Student: A lone phenylalanine sits between a glutamate and an aspartate at this site on a putative bacterial pterin-4-alpha-carbinolamine dehydratase. The binder is an antibody Fv.

The target sequence is MADLLNAQDIKSWLKKLPNWDHDKKHIERAFEFDDFSQAIEFVNGVAEIAEEDDHHPEIDIRYSKVTLRLSTHSEGGLTDLDFEVAEKIDTLVDE

The starting Fv is VH: QVQLVQSGAEVKKPGASVKVSCKAFGYTFRYYAMHWVRQAPGQGLEWVGWIYLRSGGTNYAQKFQGRVTMTRDTSISTAYMELSRLRSDDTAVYYCARMKPFFPPDTRLDYWGQGTMVTVSS VL: DIQMTQSPSSVSASVGDRVTIACRASQSIDKRLNWYQQRPGKAPQLLIYAADKLRSGVPSRFSGSGSGTDFTLTINSLQPEDFATYYCQQNNSKPWTFGGGTKLEIK

Structure prediction before any mutation:
Amino acid sequence: MADLLNAQDIKSWLKKLPNWDHDKKHIERAFEFDDFSQAIEFVNGVAEIAEEDDHHPEIDIRYSKVTLRLSTHSEGGLTDLDFEVAEKIDTLVDE
Amino acid sequence: QVQLVQSGAEVKKPGASVKVSCKAFGYTFRYYAMHWVRQAPGQGLEWVGWIYLRSGGTNYAQKFQGRVTMTRDTSISTAYMELSRLRSDDTAVYYCARMKPFFPPDTRLDYWGQGTMVTVSS
Amino acid sequence: DIQMTQSPSSVSASVGDRVTIACRASQSIDKRLNWYQQRPGKAPQLLIYAADKLRSGVPSRFSGSGSGTDFTLTINSLQPEDFATYYCQQNNSKPWTFGGGTKLEIK
């Protein structure tokens, strides 16, 4: 079971994940693609990561734009799981 | 270290098919797309198409639609390109090249295989 | 299809020279342009992406510029290993298309 992170732990994680925005109990990143087909390919990559980790983001798809939002609802905030999933998602688009 | 290693040279007759392989090392294969690019002797580069390695989804240049099939086997980190109904003007070096697919302004072919010469002669 | 026109088709230069290679797209491609180097008998290698971003490990004597339809690759202070063929390539629209290449030869 992952525990709620304190503010210092969240700040430390966010330094490692500069493209994710923090909003209280959530972290969020928006992605823009060339077309809908590419956006869906990305979402399928995210889905594989989420299933492997048994931890799933909110996924908002608007044509070629995908917004991902992570939190641990059972804990009412952010845990290591949220940031670990975000880190893996970044490997789909980063070097 | 990232490396793409392609299968050896092929000599074919017109009307035959060829299947070229590209084995990947040093990275998580399924996170990428694989492109195929060819170069006829003394000529420039021509894009053939790409395959998304996770899903197997393909995009082919219209010129090759109906004659090219791109596949992959993720268990051995290998991509394939098969070209059918070969003609003499298909004689070329065929390269595989990797792309990180999901950041469009920055998409590029960052690592290339060594090339596979396919010669089509009657 | 987007046509990519390179000029010159070949250039002779000496070690230490500065060389500029041009690439023109048939329609706007914003900054969606890559440059590749191909040494004789070798596969192409990425030099520059997004028109002006240098790939990690590429020497700073290489630079790219341009946006829209007109692009340049500049090589300052040529080294012996820079004698190769250079290709531009657009990634704005499928099919991805390459320029015809510019062969850089030692004088």
């Amino acid at each position: 079971m992952a525990d709620l992170l304190n503010a210092q732990d969240i700040k430390s994680w966010l330094k490692k994940l500069p493209n994710w925005d923090h909003d209280k109990k959530h972290i969020e990143r928006a992605f823009e693609f060339d077309d809908f087909s590419q956006a869906i390919e990305f979402v399928n990559g995210v889905a594989e990561i989420a299933e492997e980790d048994d931890h799933h983001p909110e996924i908002d798809i608007r044509y070629s734009k995908v917004t991902l939002r992570l939190s641990t609802h059972s804990e009412g905030g952010l845990t290591d799981l949220d940031f670990e999933v975000a880190e893996k998602i970044d490997t789909l688009v980063d070097e | 270290q990232v490396q793409l290693v392609q299968s050896g040279a092929e000599v074919k007759k017109p009307g035959a098919s060829v299947k070229v392989s590209c084995k990947a090392f040093g990275y998580t294969f399924r996170y990428y797309a694989m492109h195929w690019v060819r170069q006829a002797p003394g000529q420039g580069l021509e894009w053939v198409g790409w395959i998304y390695l996770r899903s197997g989804g393909t995009n082919y240049a219209q010129k090759f639609q109906g004659r090219v099939t791109m596949t992959r086997d993720t268990s051995i980190s290998t991509a394939y390109m098969e070209l059918s109904r070969l003609r003499s003007d298909d004689t070329a070096v065929y390269y595989c090249a990797r792309m990180k697919p999901f950041f469009p302004p920055d998409t590029r072919l960052d690592y290339w295989g060594q090339g596979t010469m396919v010669t089509v002669s009657s | 299809d987007i046509q990519m026109t390179q000029s010159p088709s070949s250039v002779s230069a000496s070690v230490g020279d500065r060389v500029t290679i041009a690439c023109r797209a048939s329609q706007s491609i914003d900054k969606r342009l890559n440059w590749y180097q191909q040494r004789p008998g070798k596969a192409p290698q990425l030099l520059i992406y997004a028109a002006d971003k240098l790939r990690s490990g590429v020497p700073s004597r290489f630079s790219g510029s341009g946006s829209g339809t007109d692009f340049t690759l500049t090589i300052n202070s040529l080294q012996p290993e820079d004698f190769a063929t250079y290709y531009c390539q657009q990634n704005n629209s499928k099919p991805w298309t390459f320029g015809g290449g510019t062969k850089l030869e030692i004088k």

How do they meet?

Tutor: Every structure and binding outcome here comes from computation, and none is measured. HC and LC mark the antibody's heavy and light chains, and numbering runs sequentially along each chain. HC F102 rests against that phenylalanine, target F33, and against target Q38, E41, F42 and L92. Around it lie salt bridges: HC R30 to target E48 and E52, HC R54 to target E48, HC R108 to target E95, and LC R32 to target D34. Each step edits the parent sequence, meaning the best design so far.

Student: What does HC T107Y do, in CDR-H3?

Tutor: It is predicted to bind much more tightly and becomes the parent sequence. Threonine has no lasting contact, whereas tyrosine hydrogen-bonds to target D34 and Q38. Its longer reach probably outweighs the packing HC P104 loses against target F33 and D34.

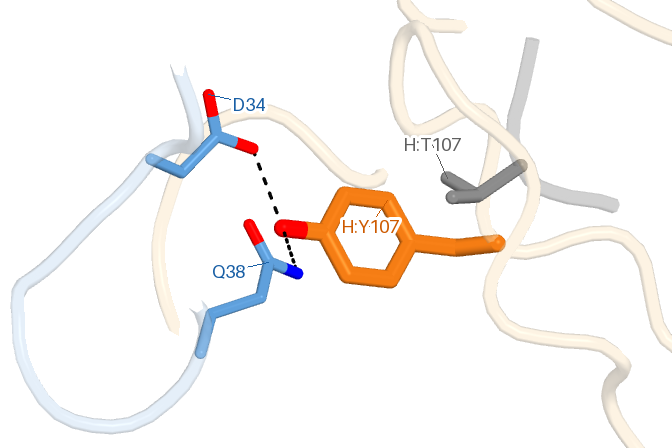
HC T107Y, with the old side chain gray, the new one orange, and target D34 and Q38 blue. Dashes in these pictures mark polar contacts in a single prediction; some don't hold up in repeat predictions, and the text doesn't count them.

Student: And asparagine there, HC Y107N?

Tutor: That variant is predicted to bind more weakly. Asparagine keeps the hydrogen bond to target D34 but loses the one to Q38, perhaps being too short to serve both. Tyrosine stays.

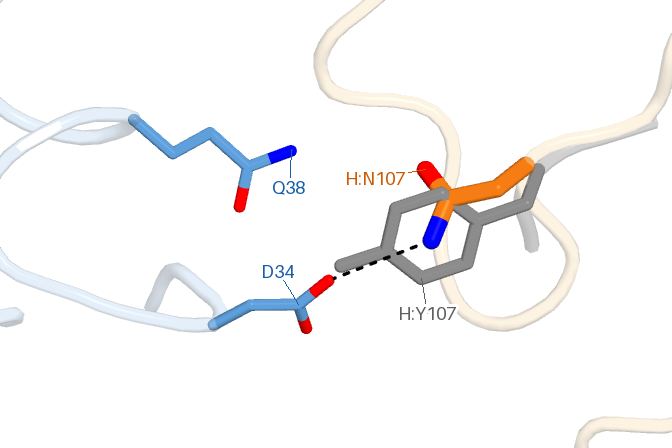
HC Y107N beside target D34 and Q38.

Student: What about HC F103S, in the same loop?

Tutor: The Fv is predicted to bind more tightly, so serine carries forward. Phenylalanine lies against target F31, E32, F33 and V93, with a backbone hydrogen bond to V93, while serine only grazes V93. Meanwhile HC Y31 gains contact with target T91, HC K100 gains target V93, and HC R54 switches its salt bridge from target E48 to E41. Removing bulk may let the neighboring residues settle better.

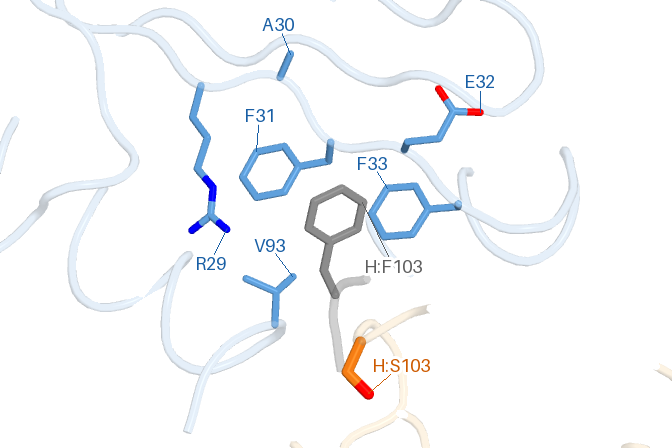
HC F103S with target R29 through F33 and V93.

Student: How does HC R30D fare, in CDR-H1?

Tutor: It is predicted to bind far more weakly and is dropped. Arginine pairs with target E48 and E52, but aspartate finds no stable partner and is probably repelled by them. HC R54 also shifts, leaving target E41 and N44 for E52.

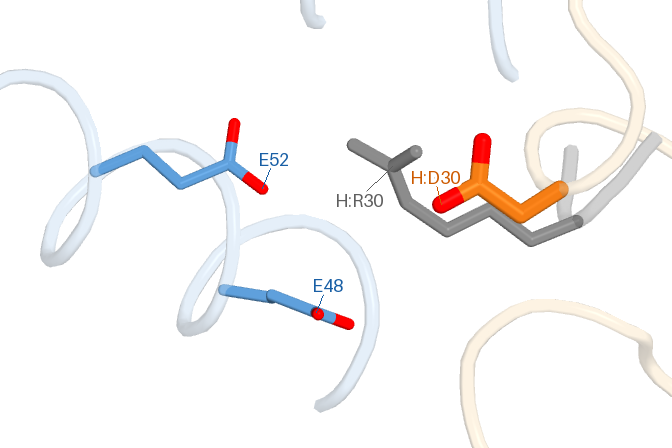
HC R30D near target E48 and E52.

Student: What happens with HC Y52R, in CDR-H2?

Tutor: Weaker binding is predicted, so tyrosine remains. Both side chains lie against target E41, yet arginine forms no salt bridge with it. A nearby acid does not guarantee that a positive charge helps.

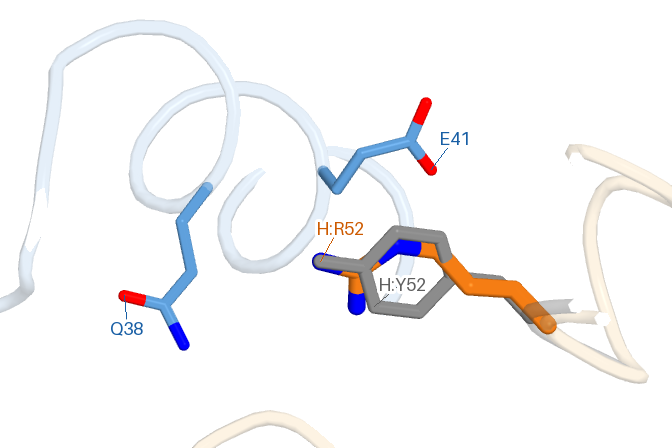
HC Y52R with target Q38 and E41.

Student: And HC Y52N?

Tutor: This one is predicted to bind much more weakly. Asparagine hardly reaches target E41, which suggests the position needs enough bulk to cover the glutamate's side chain. The parent sequence stands.

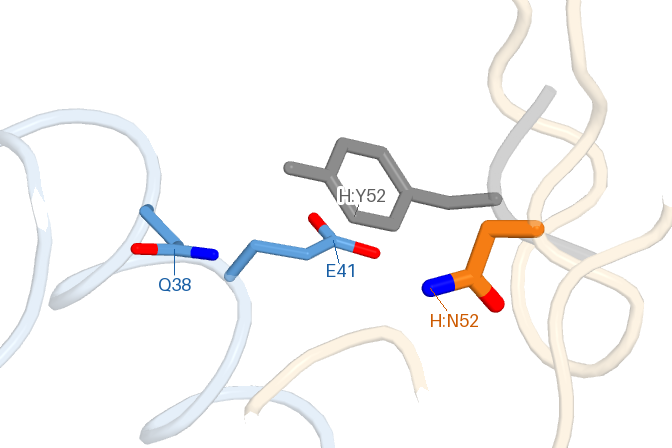
HC Y52N near target Q38 and E41.

Student: Suppose one step combines HC Y107F/LC R32S, in CDR-H3 and CDR-L1.

Tutor: The pair is predicted to bind far more weakly, and neither edit is kept. In the parent sequence, the tyrosine hydrogen-bonds to target D34 and Q38, and the arginine forms a salt bridge with D34. The edits remove both the hydroxyl and the charge, but the variant cannot be placed reliably on the target, so its contacts and each edit's share are unknown.

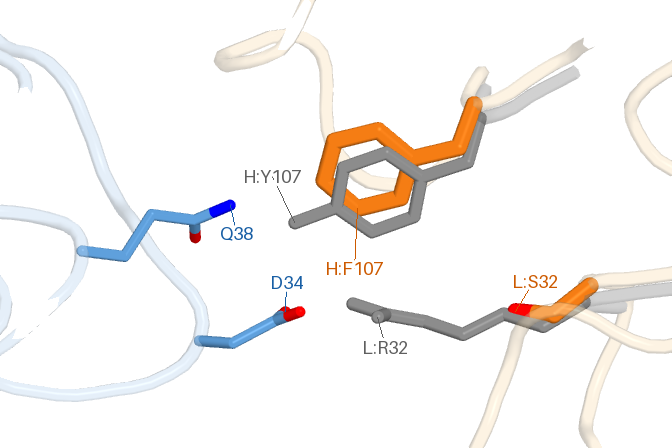
HC Y107F/LC R32S with target D34 and Q38.

Student: What about HC S55L/HC R108N, in CDR-H2 and CDR-H3?

Tutor: Predicted binding is again much weaker, and the pair is set aside. Leucine cannot make serine's side-chain hydrogen bond to target E41, and asparagine lacks the charge that pairs arginine with target E95. Either loss could matter, but the modelled arrangement is too uncertain to say.

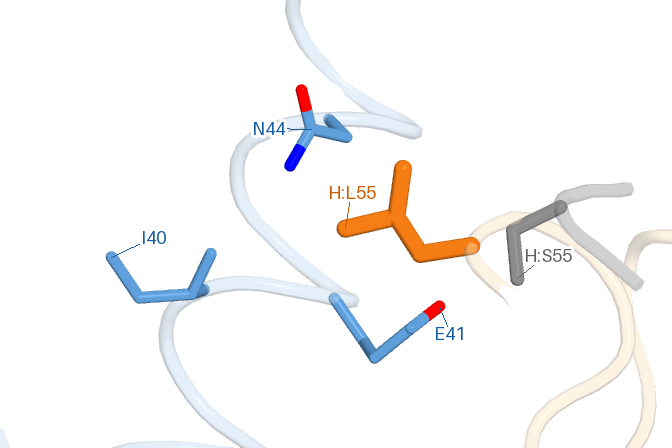
HC S55L beside target I40, E41 and N44.

Student: What does HC R54P do to CDR-H2?

Tutor: With proline, the Fv is predicted to bind far more weakly, so arginine stays. Arginine bridges to target E41 and lies along N44, G45 and E48 on the same helix, whereas proline contacts target L92 instead. HC R30 also loses its salt bridge to target E48. Lost charge and a constrained backbone may both contribute.

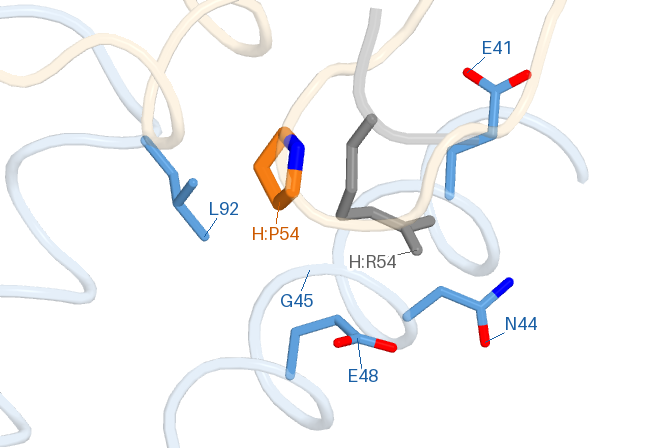
HC R54P with target E41, N44, G45, E48 and L92.

Student: And LC R32N alone?

Tutor: It is predicted to bind more weakly and is not kept. The salt bridge to target D34 disappears, and neutral asparagine makes no lasting contact in its place, which plausibly explains the cost.

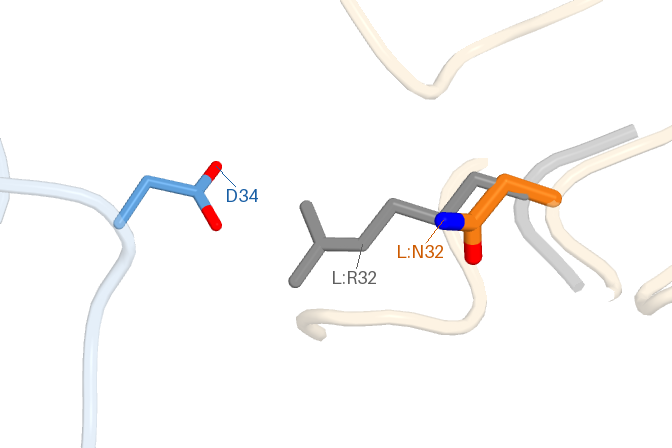
LC R32N near target D34.

Student: How does lysine compare with arginine, in HC R54K?

Tutor: The lysine variant is predicted to bind much more weakly, leaving the parent sequence unchanged. Lysine still touches target G45 and E48 and forms a salt bridge with E48, but gives up target E41 and N44. HC Y31 loses target T91 too. Charge alone seems insufficient, and arginine's broad, flat tip may fit the helix better.

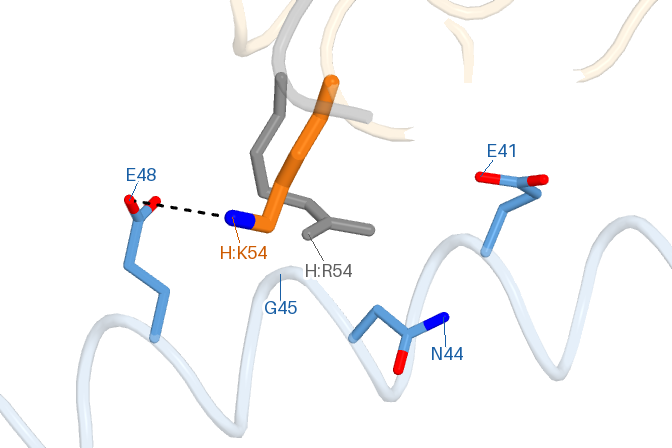
HC R54K with target E41, N44, G45 and E48.

Student: What comes of HC Y52F/HC G57A, both in CDR-H2?

Tutor: Together they are predicted to bind far more weakly, and both are discarded. Phenylalanine rests on target E41 as tyrosine does, and alanine, like glycine, only brushes it. The contacts do not explain this result, and the step isolates neither edit.

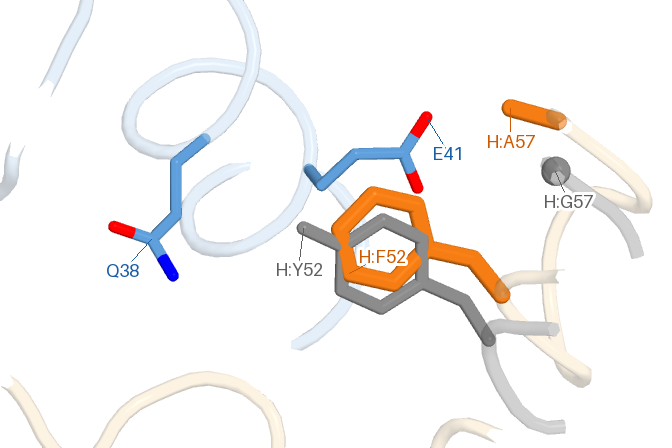
HC Y52F/HC G57A beside target Q38 and E41.

Student: And leucine there, HC Y52L?

Tutor: The prediction is weaker binding, so tyrosine holds its place. Leucine preserves the packing against target E41 and, like arginine, costs less than asparagine. That fits a need for bulk, though it leaves tyrosine's advantage unexplained.

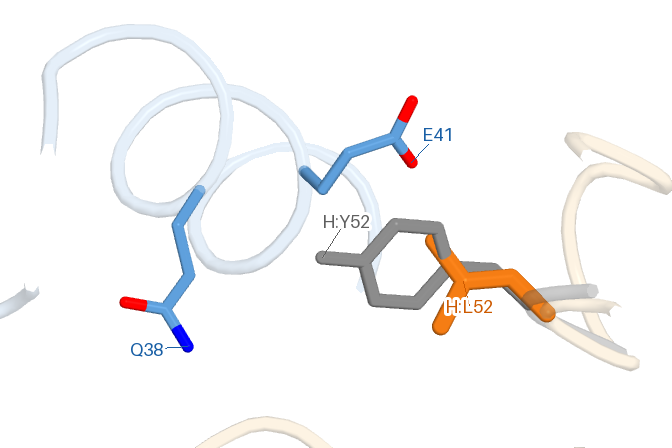
HC Y52L with target Q38 and E41.

Student: Back in CDR-H3, what about HC S103R/HC P104N?

Tutor: That pair is predicted to bind more weakly and is not carried forward. Where serine skims target V93, arginine presses against it, hydrogen-bonds to its backbone and forms a salt bridge with target E95. However, proline's packing on target F33 gives way to asparagine's faint contacts with target E32, F33 and D34. Losing proline's rigidity, or restoring bulk at HC 103, may outweigh the new bonds.

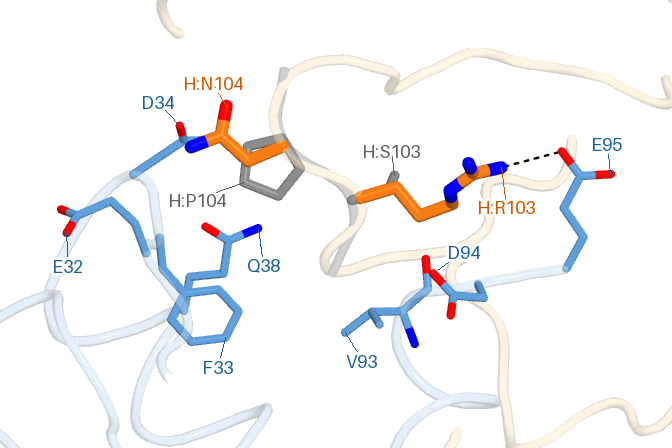
HC S103R/HC P104N with target E32 through D34, Q38, and V93 through E95.

Student: What does HC F102M do in that loop?

Tutor: It is predicted to bind much more weakly and is dropped. Phenylalanine nestles among target F33, Q38, E41, F42, L92 and V93, while methionine only grazes F33, E41, L92 and V93. Contacts from HC Y31 to target T91 and HC K100 to target V93 also go. A flexible chain may substitute poorly for a flat ring.

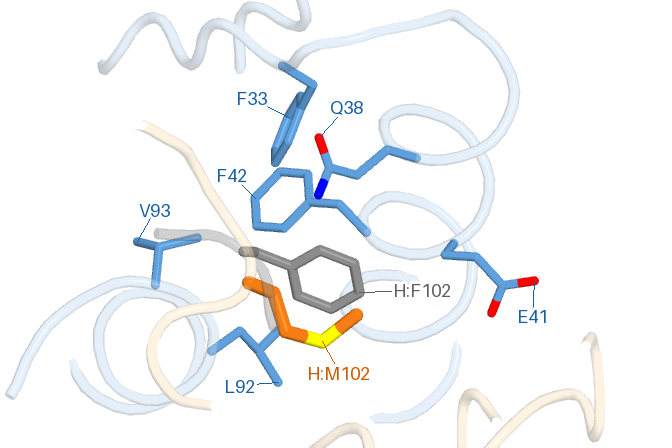
HC F102M among target F33, Q38, E41, F42, L92 and V93.

Student: And HC F102H/LC R32K?

Tutor: This combination is predicted to bind more tightly and becomes the parent sequence. Histidine trades phenylalanine's packing for a hydrogen bond to target E95, and lysine loses arginine's salt bridge to target D34 without a steady replacement. HC S103 gains packing on target F31, and HC R30 on target E48. HC R54 moves its salt bridge from target E41 to E48, and HC P101 loses a backbone hydrogen bond to target Q38. The gain may come from this rearrangement, but neither edit can be credited alone.

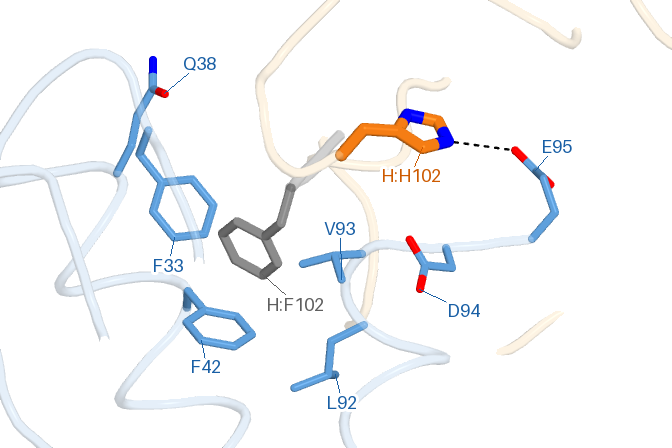
HC F102H with target F33, Q38, F42, and L92 through E95.

Student: Which design ranks highest overall?

Tutor: The one carrying HC F102H/HC F103S/HC T107Y/LC R32K. It is predicted to bind far more tightly than the start, with a confidently modelled interface.

Its sequence is VH: QVQLVQSGAEVKKPGASVKVSCKAFGYTFRYYAMHWVRQAPGQGLEWVGWIYLRSGGTNYAQKFQGRVTMTRDTSISTAYMELSRLRSDDTAVYYCARMKPHSPPDYRLDYWGQGTMVTVSS VL: DIQMTQSPSSVSASVGDRVTIACRASQSIDKKLNWYQQRPGKAPQLLIYAADKLRSGVPSRFSGSGSGTDFTLTINSLQPEDFATYYCQQNNSKPWTFGGGTKLEIK

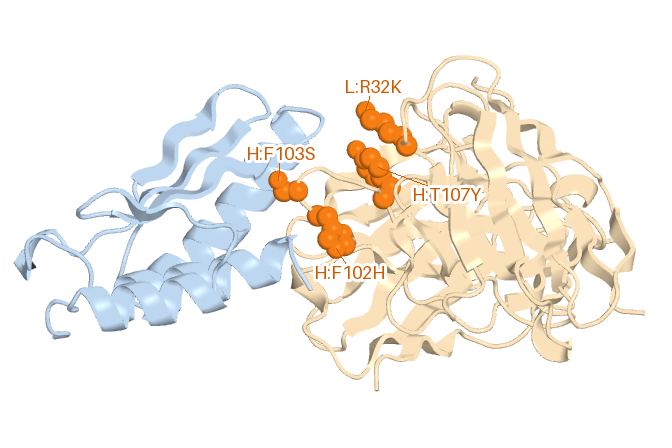
The whole final complex, with the target pale blue, the binder pale orange, and side chains that differ from the start as orange spheres.

Student: So what does this target want from a binder?

Tutor: The predictions favor arginines at HC 30 and HC 54, facing the acidic helix around target E48, with HC Y52 covering target E41. In CDR-H3 they favor tyrosine at HC 107, reaching target D34 and Q38, and a small serine at HC 103. HC 102 seems to suit a ring, either phenylalanine or, alongside LC K32, histidine. The best design also keeps HC S55 bonded to target E41, HC K100 to the backbone of target T91 and D94, and HC R108 to target E95, though no step tests these individually.

The predictions disfavor an acid at HC 30, lysine or proline at HC 54, methionine at HC 102, and asparagine at HC 52, HC 107 or LC 32. On this acidic surface, they reward positive charge where the side chain's reach and shape also fit.